A loop phenylalanine, flanked by acidic residues, is the most distinctive feature of this site on a DUF306 domain-containing protein from Bosea.

Target sequence: MRLNQFLSGCALSIACLVASQAAPAADRLQGAWVTDATTCDTVFSKRNGQFTLKRDAEGWSGFIVSGKRVRGTNASCNLVSSKQKGDVLTFLLNCADKMIFQTVSVSVRFESDDRIVRFDPEFPEVETTYKRCSR

Starting minibinder, 70 residues: SEELRRLVRKPAQLIKRAPNRALPEALAKAFVRKARSEGFSADEIIEVLYELRDEMSEEAFEILLRYARQ

Predicted complex (target, then binder):
């Protein structure tokens, strides 16, 4: 057996490249979120630790972030990019509704890991607070 | 004006994705305040709302019109 053939290089190259795949802005938004005006049990069903939106939940009263997908009651969106400035995270969504694609910009301010304020920069005084639904 | 048309279209789209029934009212109020601060009269706002009526939901039109008249 030639020891040099088993020690040739493959392990070193692969390990270094994998570490750069983090998506830090999306990590903080992962999970299920509901407005302060209602409860997680009103908007979501939970099974095996997974949330799903109830069919009768009001529009964007809750949403689920899973990887790059953002789901509300009547729309599914993919996260295109995100940008953080101070405590504000702004993200671009490509939303598909009846085969029409629209790019939507959403801003959130984190008050904590479990509480965010959603707003539009054009009308920043109009805010909606969301809380995280646990497990 | 094209600027006013852009200002009308934005809140109409946001009302479509409102998380509750109170947000459309708050958006309409904020929109009218912004348009008036930029120098548009109530009559100009109302005229553009009627011009763009077919591009928005009946809910959005009625709410925006109600606040434009105040």
């Amino acid at each position: 057996m030639r020891l040099n053939q088993f020690l040739s290089g493959c392990a070193l190259s692969i390990a270094c490249l994998v570490a750069s795949q983090a998506a830090p802005a999306a990590d903080r938004l992962q999970g299920a979120w509901v407005t302060d005006a209602t409860t997680c049990d009103t908007v979501f069903s939970k099974r095996n630790g997974q949330f799903t939106l109830k069919r009768d939940a009001e529009g964007w009263s809750g949403f689920i972030v899973s990887g790059k997908r953002v789901r509300g009651t009547n729309a599914s969106c993919n996260l295109v990019s995100s940008k953080q400035k101070g405590d504000v995270l702004t993200f671009l969504l490509n939303c598909a509704d009846k085969m029409i694609f629209q790019t939507v910009s959403v801003s959130v301010r984190f008050e904590s890991d479990d509480r965010i304020v959603r707003f539009d920069p054009e009308f920043p005084e109009v805010e909606t607070t969301y809380k995280r639904c646990s497990r | 004006s094209e600027e006013l048309r852009r200002l009308v279209r934005k809140p109409a789209q946001l009302i479509k994705r409102a998380p509750n029934r109170a947000l459309p009212e708050a958006l309409a109020k904020a929109f009218v305040r912004k348009a008036r601060s930029e120098g548009f009269s109530a009559d100009e706002i109302i005229e553009v709302l009627y011009e763009l009526r077919d591009e928005m939901s009946e809910e959005a039109f009625e709410i925006l019109l109600r606040y434009a008249r105040q």

All structures and binding outcomes here are computed predictions, not measurements. Edits are always in the binder, and each variant is made from and compared with the running best, initially the starting design.

## Variant 1

The binder's R17 rests against target W60 and V104 and hydrogen-bonds to Q102 and R118, while binder L23 touches target V126. Is complex formation favoured by R to W at position 17 with L to R at position 23?

It is predicted to be strongly disfavoured. No reliable bound arrangement emerges, and neither edit can be blamed alone.

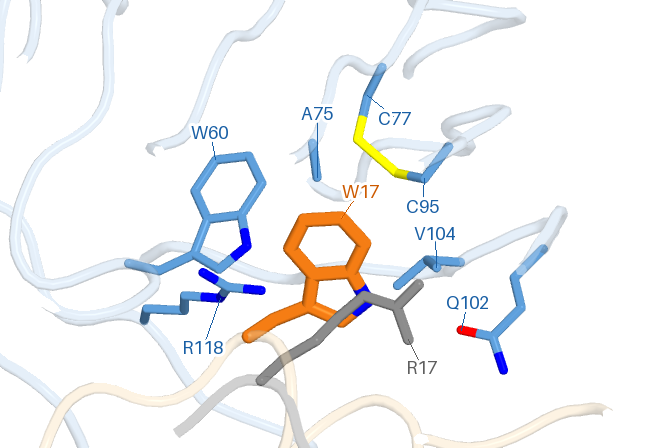
R to W at position 17, with the old side chain gray, the new one orange, and target residues including W60, Q102 and R118 blue. In every panel, a dashed line is a polar contact in that particular model; the text follows the consensus of the predictions, so the two can differ.

## Variant 2

The binder's P11, in helix 1, lies against target F123. With P to I at position 11, does the variant hold on as well?

Yes, and far better in the prediction, making it the running best. Isoleucine still meets F123, and binder K10 gains a salt bridge to target E122, though some other contacts lapse. Replacing proline probably steadies the helix while offering the ring a larger nonpolar surface.

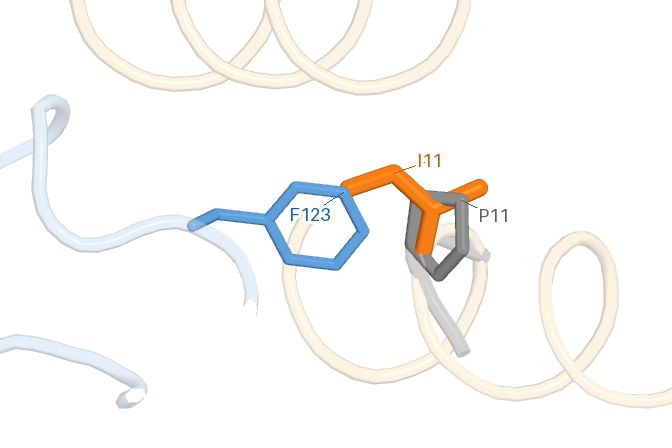
P to I at position 11, with target F123.

## Variant 3

The binder's loop residue P19 touches target T35 and T128, and its A30 touches target E125. Would P to A at position 19 with A to D at position 30 be worth keeping?

No, predicted binding declines sharply, and the binder's placement becomes uncertain. The loop may loosen, aspartate may repel E125, or both.

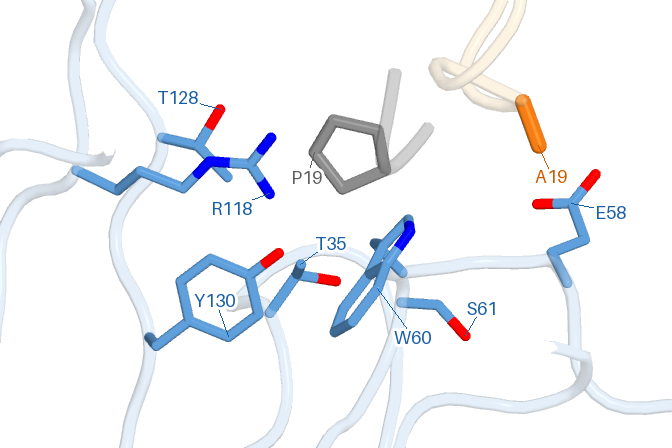
P to A at position 19, overlaid on the earlier pose, with target residues including T35, W60 and T128.

## Variant 4

The binder's K34, in helix 2, leans on target F123. Is K to Y at position 34 positive, negative or null for affinity?

Most likely strongly negative, as modelled. No dependable pose remains to explain why, but a bulky neutral ring may suit this acidic loop less than flexible, positive lysine.

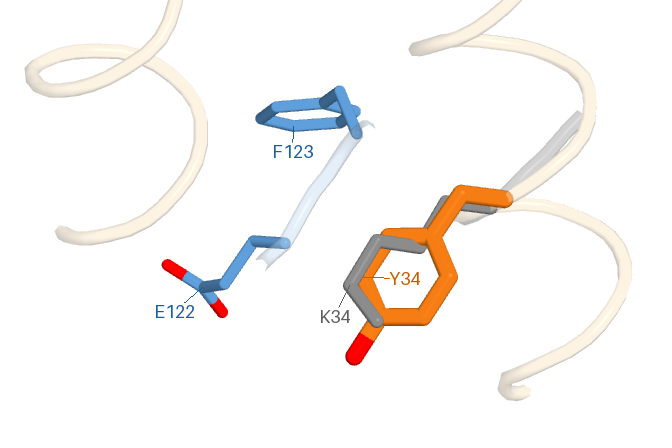
K to Y at position 34, overlaid on the earlier pose, with target E122 and F123.

## Variant 5

The binder's R17 meets target W60 and Q102, and its P19 meets target T35 and T128. Is complex formation favoured by R to D at position 17 with P to L at position 19?

It is computed to be heavily disfavoured. Aspartate finds no lasting partner, and leucine sits against target W60 and Y130 instead. Losing either set of original contacts could be responsible.

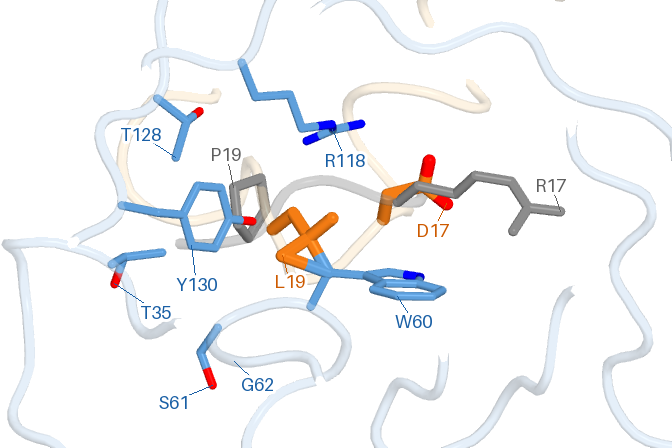
R to D at position 17 and P to L at position 19, with target residues including W60, R118 and Y130.

## Variant 6

The binder's R33, in helix 2, forms a salt bridge with target E125. With R to E at position 33, does the variant hold on as well?

Yes, about as well in the model, and the running best stays. Like charges now sit close together, so the bridge apparently contributes little, perhaps because water screens it.

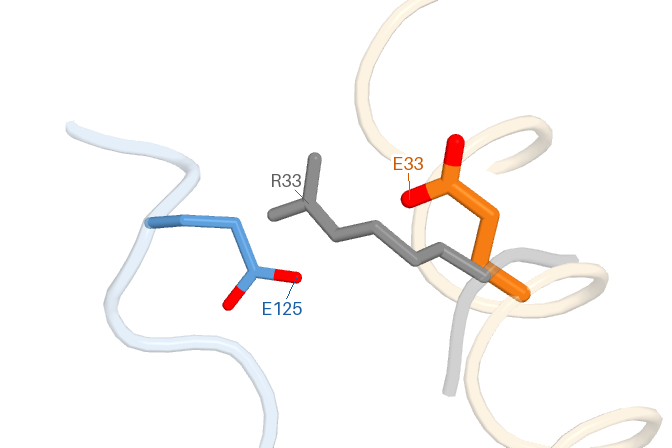
R to E at position 33, with target E125.

## Variant 7

The binder's L7, in helix 1, only grazes target E122 and F123. Would L to D at position 7 be worth keeping?

No, predicted binding falls steeply. Aspartate makes no stable contact, and binder R6 loses its salt bridge to target E122. Added negative charge near the acidic loop may be unwelcome, or leucine may support the binder's own fold.

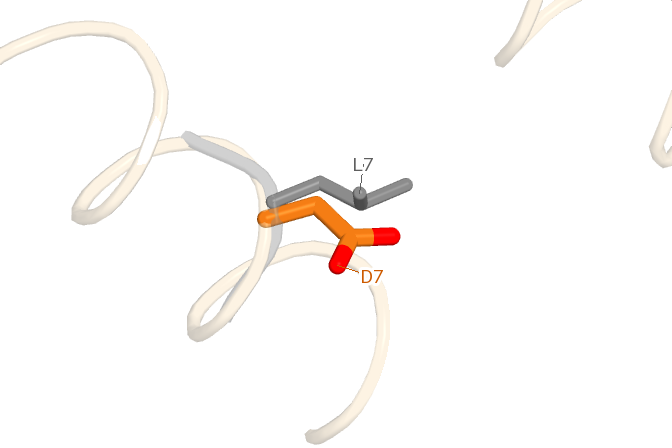
L to D at position 7, with the old binder overlaid on the new pose and no target residue close enough to show.

## Variant 8

The binder's R17 contacts target W60 and Q102, and its L23 contacts target V126. Is R to S at position 17 with L to M at position 23 positive, negative or null for affinity?

Null, the prediction suggests, so neither is kept. Serine stays against W60 and hydrogen-bonds to target R118, while methionine still meets V126. The new bonds may offset the one lost with Q102.

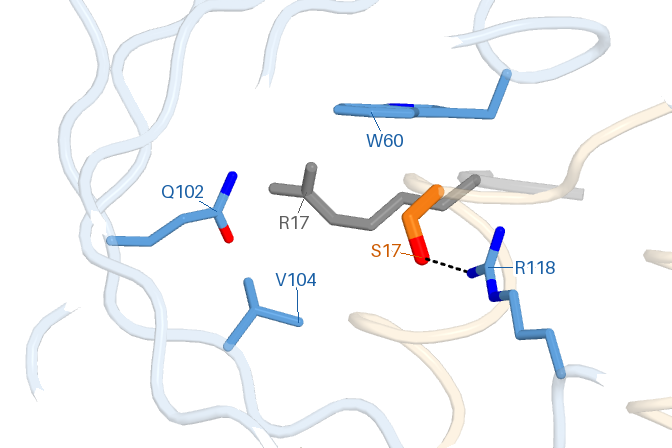
R to S at position 17, with target W60, Q102, V104 and R118.

## Variant 9

The binder's A22, in helix 2, has no consistent target partner. Is complex formation favoured or disfavoured by A to K at position 22?

Neither; modelled formation is essentially unaffected, and the running best stands. Binder Q13 gains a hydrogen bond to target Q102, but the lysine finds no partner and probably faces solvent.

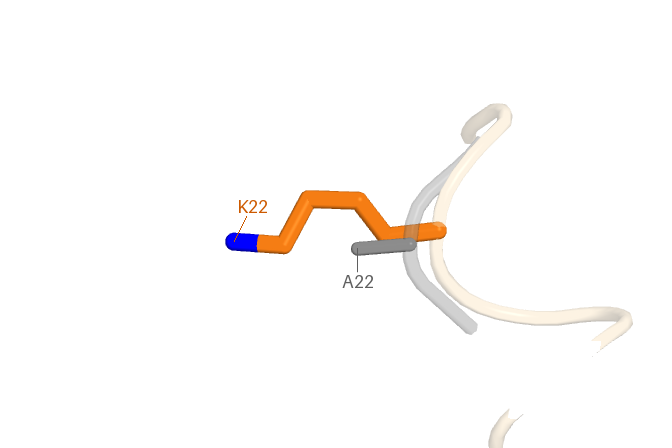
A to K at position 22, with no target residue near enough to draw.

## Variant 10

The binder's R17 touches target W60 and bonds to Q102, while its P24, in helix 2, makes no regular contact. With R to G at position 17 and P to K at position 24, does the variant hold on as well?

Yes, it is predicted to hold on better, and becomes the running best. Glycine's backbone hydrogen-bonds to target R118, lysine stays unengaged, and binder L23 shifts from target V126 to T128. Glycine may allow a closer approach, or losing proline may help helix 2; their effects cannot be separated.

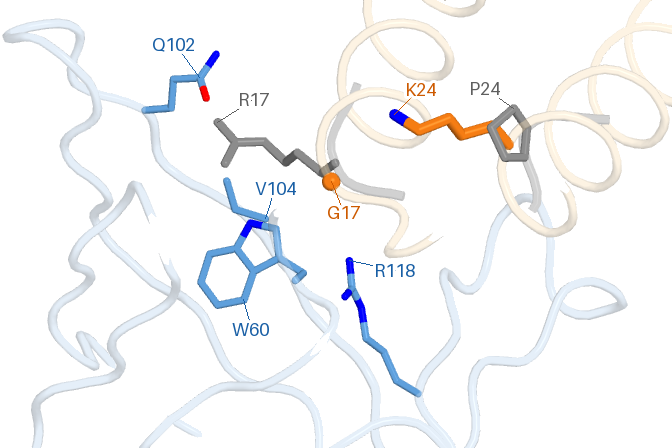
R to G at position 17 and P to K at position 24, with target W60, Q102, V104 and R118.

## Variant 11

The binder's Q13 hydrogen-bonds to target Q102, and its P19 nestles against target T35, S61 and T128. Would Q to L at position 13 with P to K at position 19 be worth keeping?

No, computed binding declines. Leucine loses touch with the target, lysine retains only T35, and binder K16 and G17 lose their links to target D97 and R118. The missing hydrogen bond or a looser loop may unsettle this stretch.

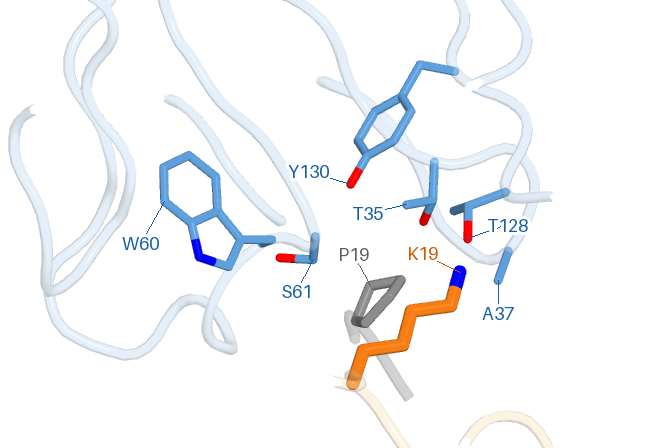
P to K at position 19, with target residues including T35, S61 and T128.

## Variant 12

The binder's L14, in helix 1, sits against target D120 and F123. Is L to V at position 14 positive, negative or null for affinity?

Most likely null for predicted affinity, so leucine stays. Valine reaches D120 but not F123, suggesting that a smaller nonpolar side chain suffices here.

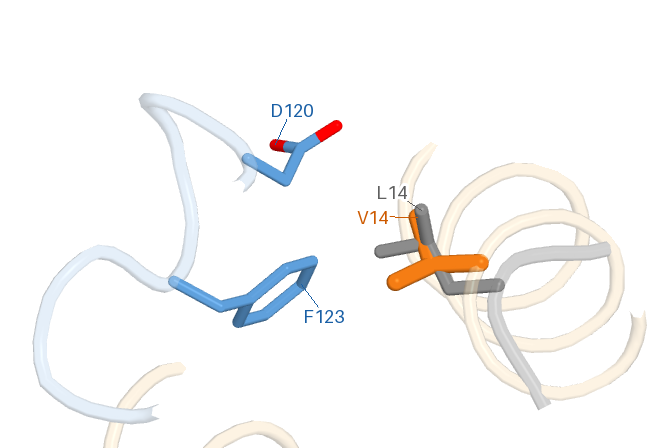
L to V at position 14, with target D120 and F123.

## Variant 13

The binder's F31, in helix 2, contacts target F123. Is complex formation favoured or disfavoured by F to M at position 31?

Neither, according to the prediction, and the edit is dropped. Methionine also meets F123, so nonpolar contact seems sufficient without an aromatic ring.

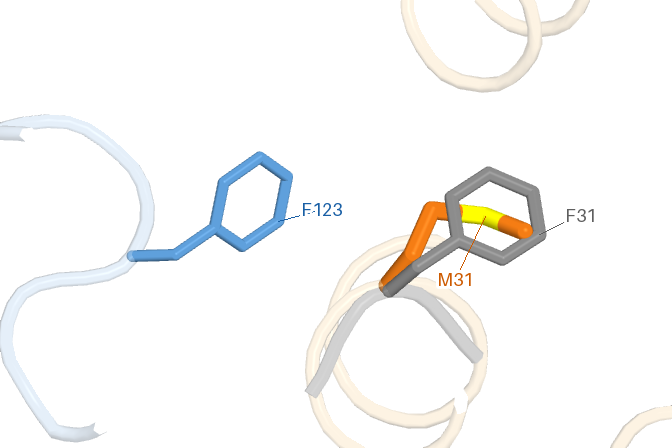
F to M at position 31, with target F123.

## Variant 14

The binder's L23, early in helix 2, now rests on target T128. With L to I at position 23, does the variant hold on as well?

Yes, and even better as modelled, so it becomes the running best. Isoleucine merely brushes target V126, E127 and T128, and these contacts do not explain the gain.

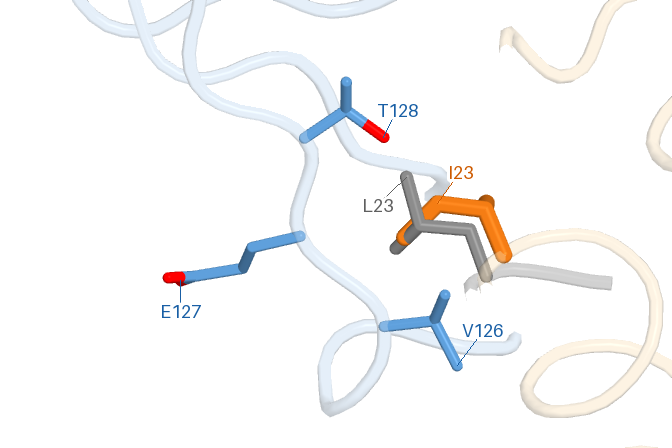
L to I at position 23, with target V126, E127 and T128.

## Variant 15

The binder's loop residue A18 lightly touches target W60. Would A to I at position 18 be worth keeping?

No, expected binding drops greatly. Isoleucine takes over target T128 from binder P19, and binder G17 trades its bond with target R118 for one with the W60 backbone. The extra bulk probably pushes the loop out of position.

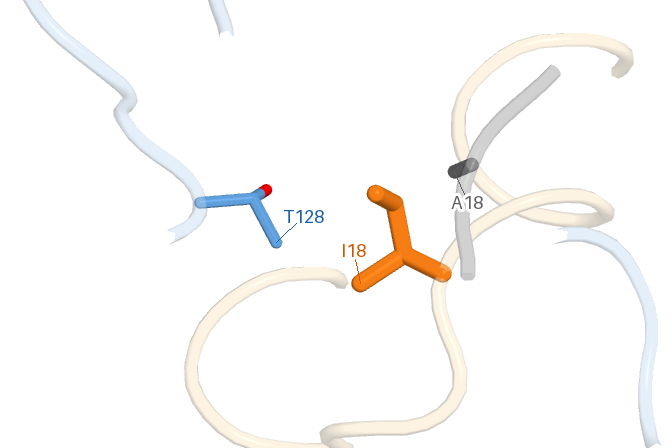
A to I at position 18, with target T128.

## Variant 16

The binder's Y50, in helix 3, has no persistent target contact. Is Y to E at position 50 positive, negative or null for affinity?

Probably null, as computed, leaving the running best unchanged. Glutamate likewise stays clear of the target, which likely explains the tolerance.

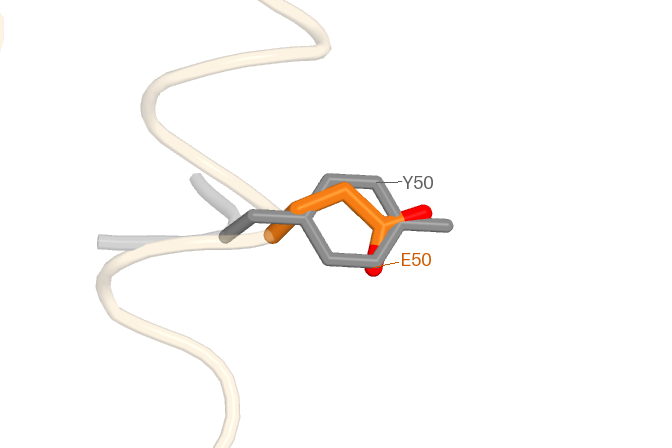
Y to E at position 50, with no target residue close enough to appear.

## Variant 17

The binder's loop residue N20 skims target A37. Is complex formation favoured by N to M at position 20?

It is predicted to be disfavoured, although methionine makes fuller contact with A37. Asparagine may better suit the loop's shape, but the contacts leave this unexplained.

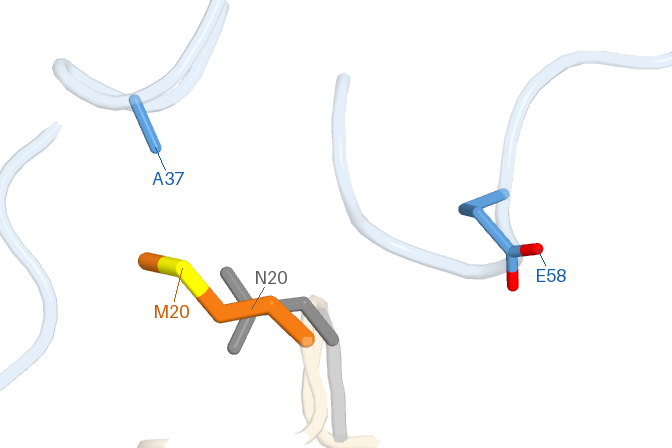
N to M at position 20, with target A37 and E58.

## The overall best

The best design carries P to I at position 11, R to G at position 17, L to I at position 23 and P to K at position 24. It is predicted to bind far better than the start, with a confidently modelled interface.

Final sequence: SEELRRLVRKIAQLIKGAPNRAIKEALAKAFVRKARSEGFSADEIIEVLYELRDEMSEEAFEILLRYARQ

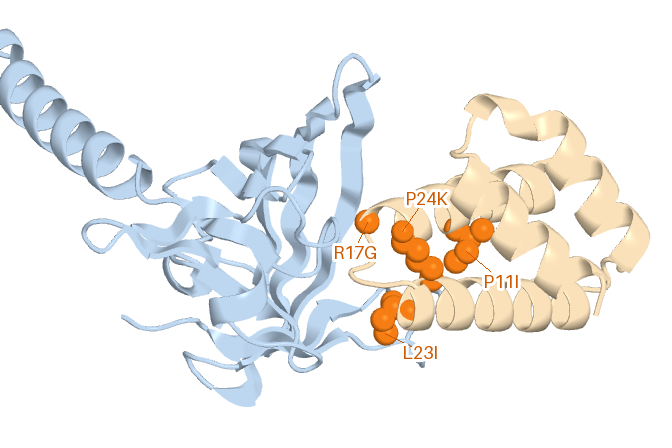
The final complex, with the target pale blue, the binder pale orange, and side chains that differ from the start as orange spheres.

## What this target wants

The predictions favour a nonpolar cradle around target F123, built from binder I11, L14, F31 and the carbon chain of K34. Isoleucine in place of proline at 11 brings the largest gain, while valine at 14 and methionine at 31 are tolerated. Around it, binder R6, K10 and K16 supply positive charge for target E122, D120 and D97; the salt bridge from binder R33 appears dispensable.

Around the binder's loop, they favour small A18, polar N20, and P19 against target T35 and T128, though proline is only replaced alongside other edits. Binder G17, bonding through its backbone to target R118, does well together with binder K24. In helix 2, isoleucine is preferred at 23, and nonpolar A26 and L27 cover target V126.

The predictions argue against aspartate at binder position 7, tyrosine at 34, and larger nonpolar side chains at 18 or 20, even when these make new contacts.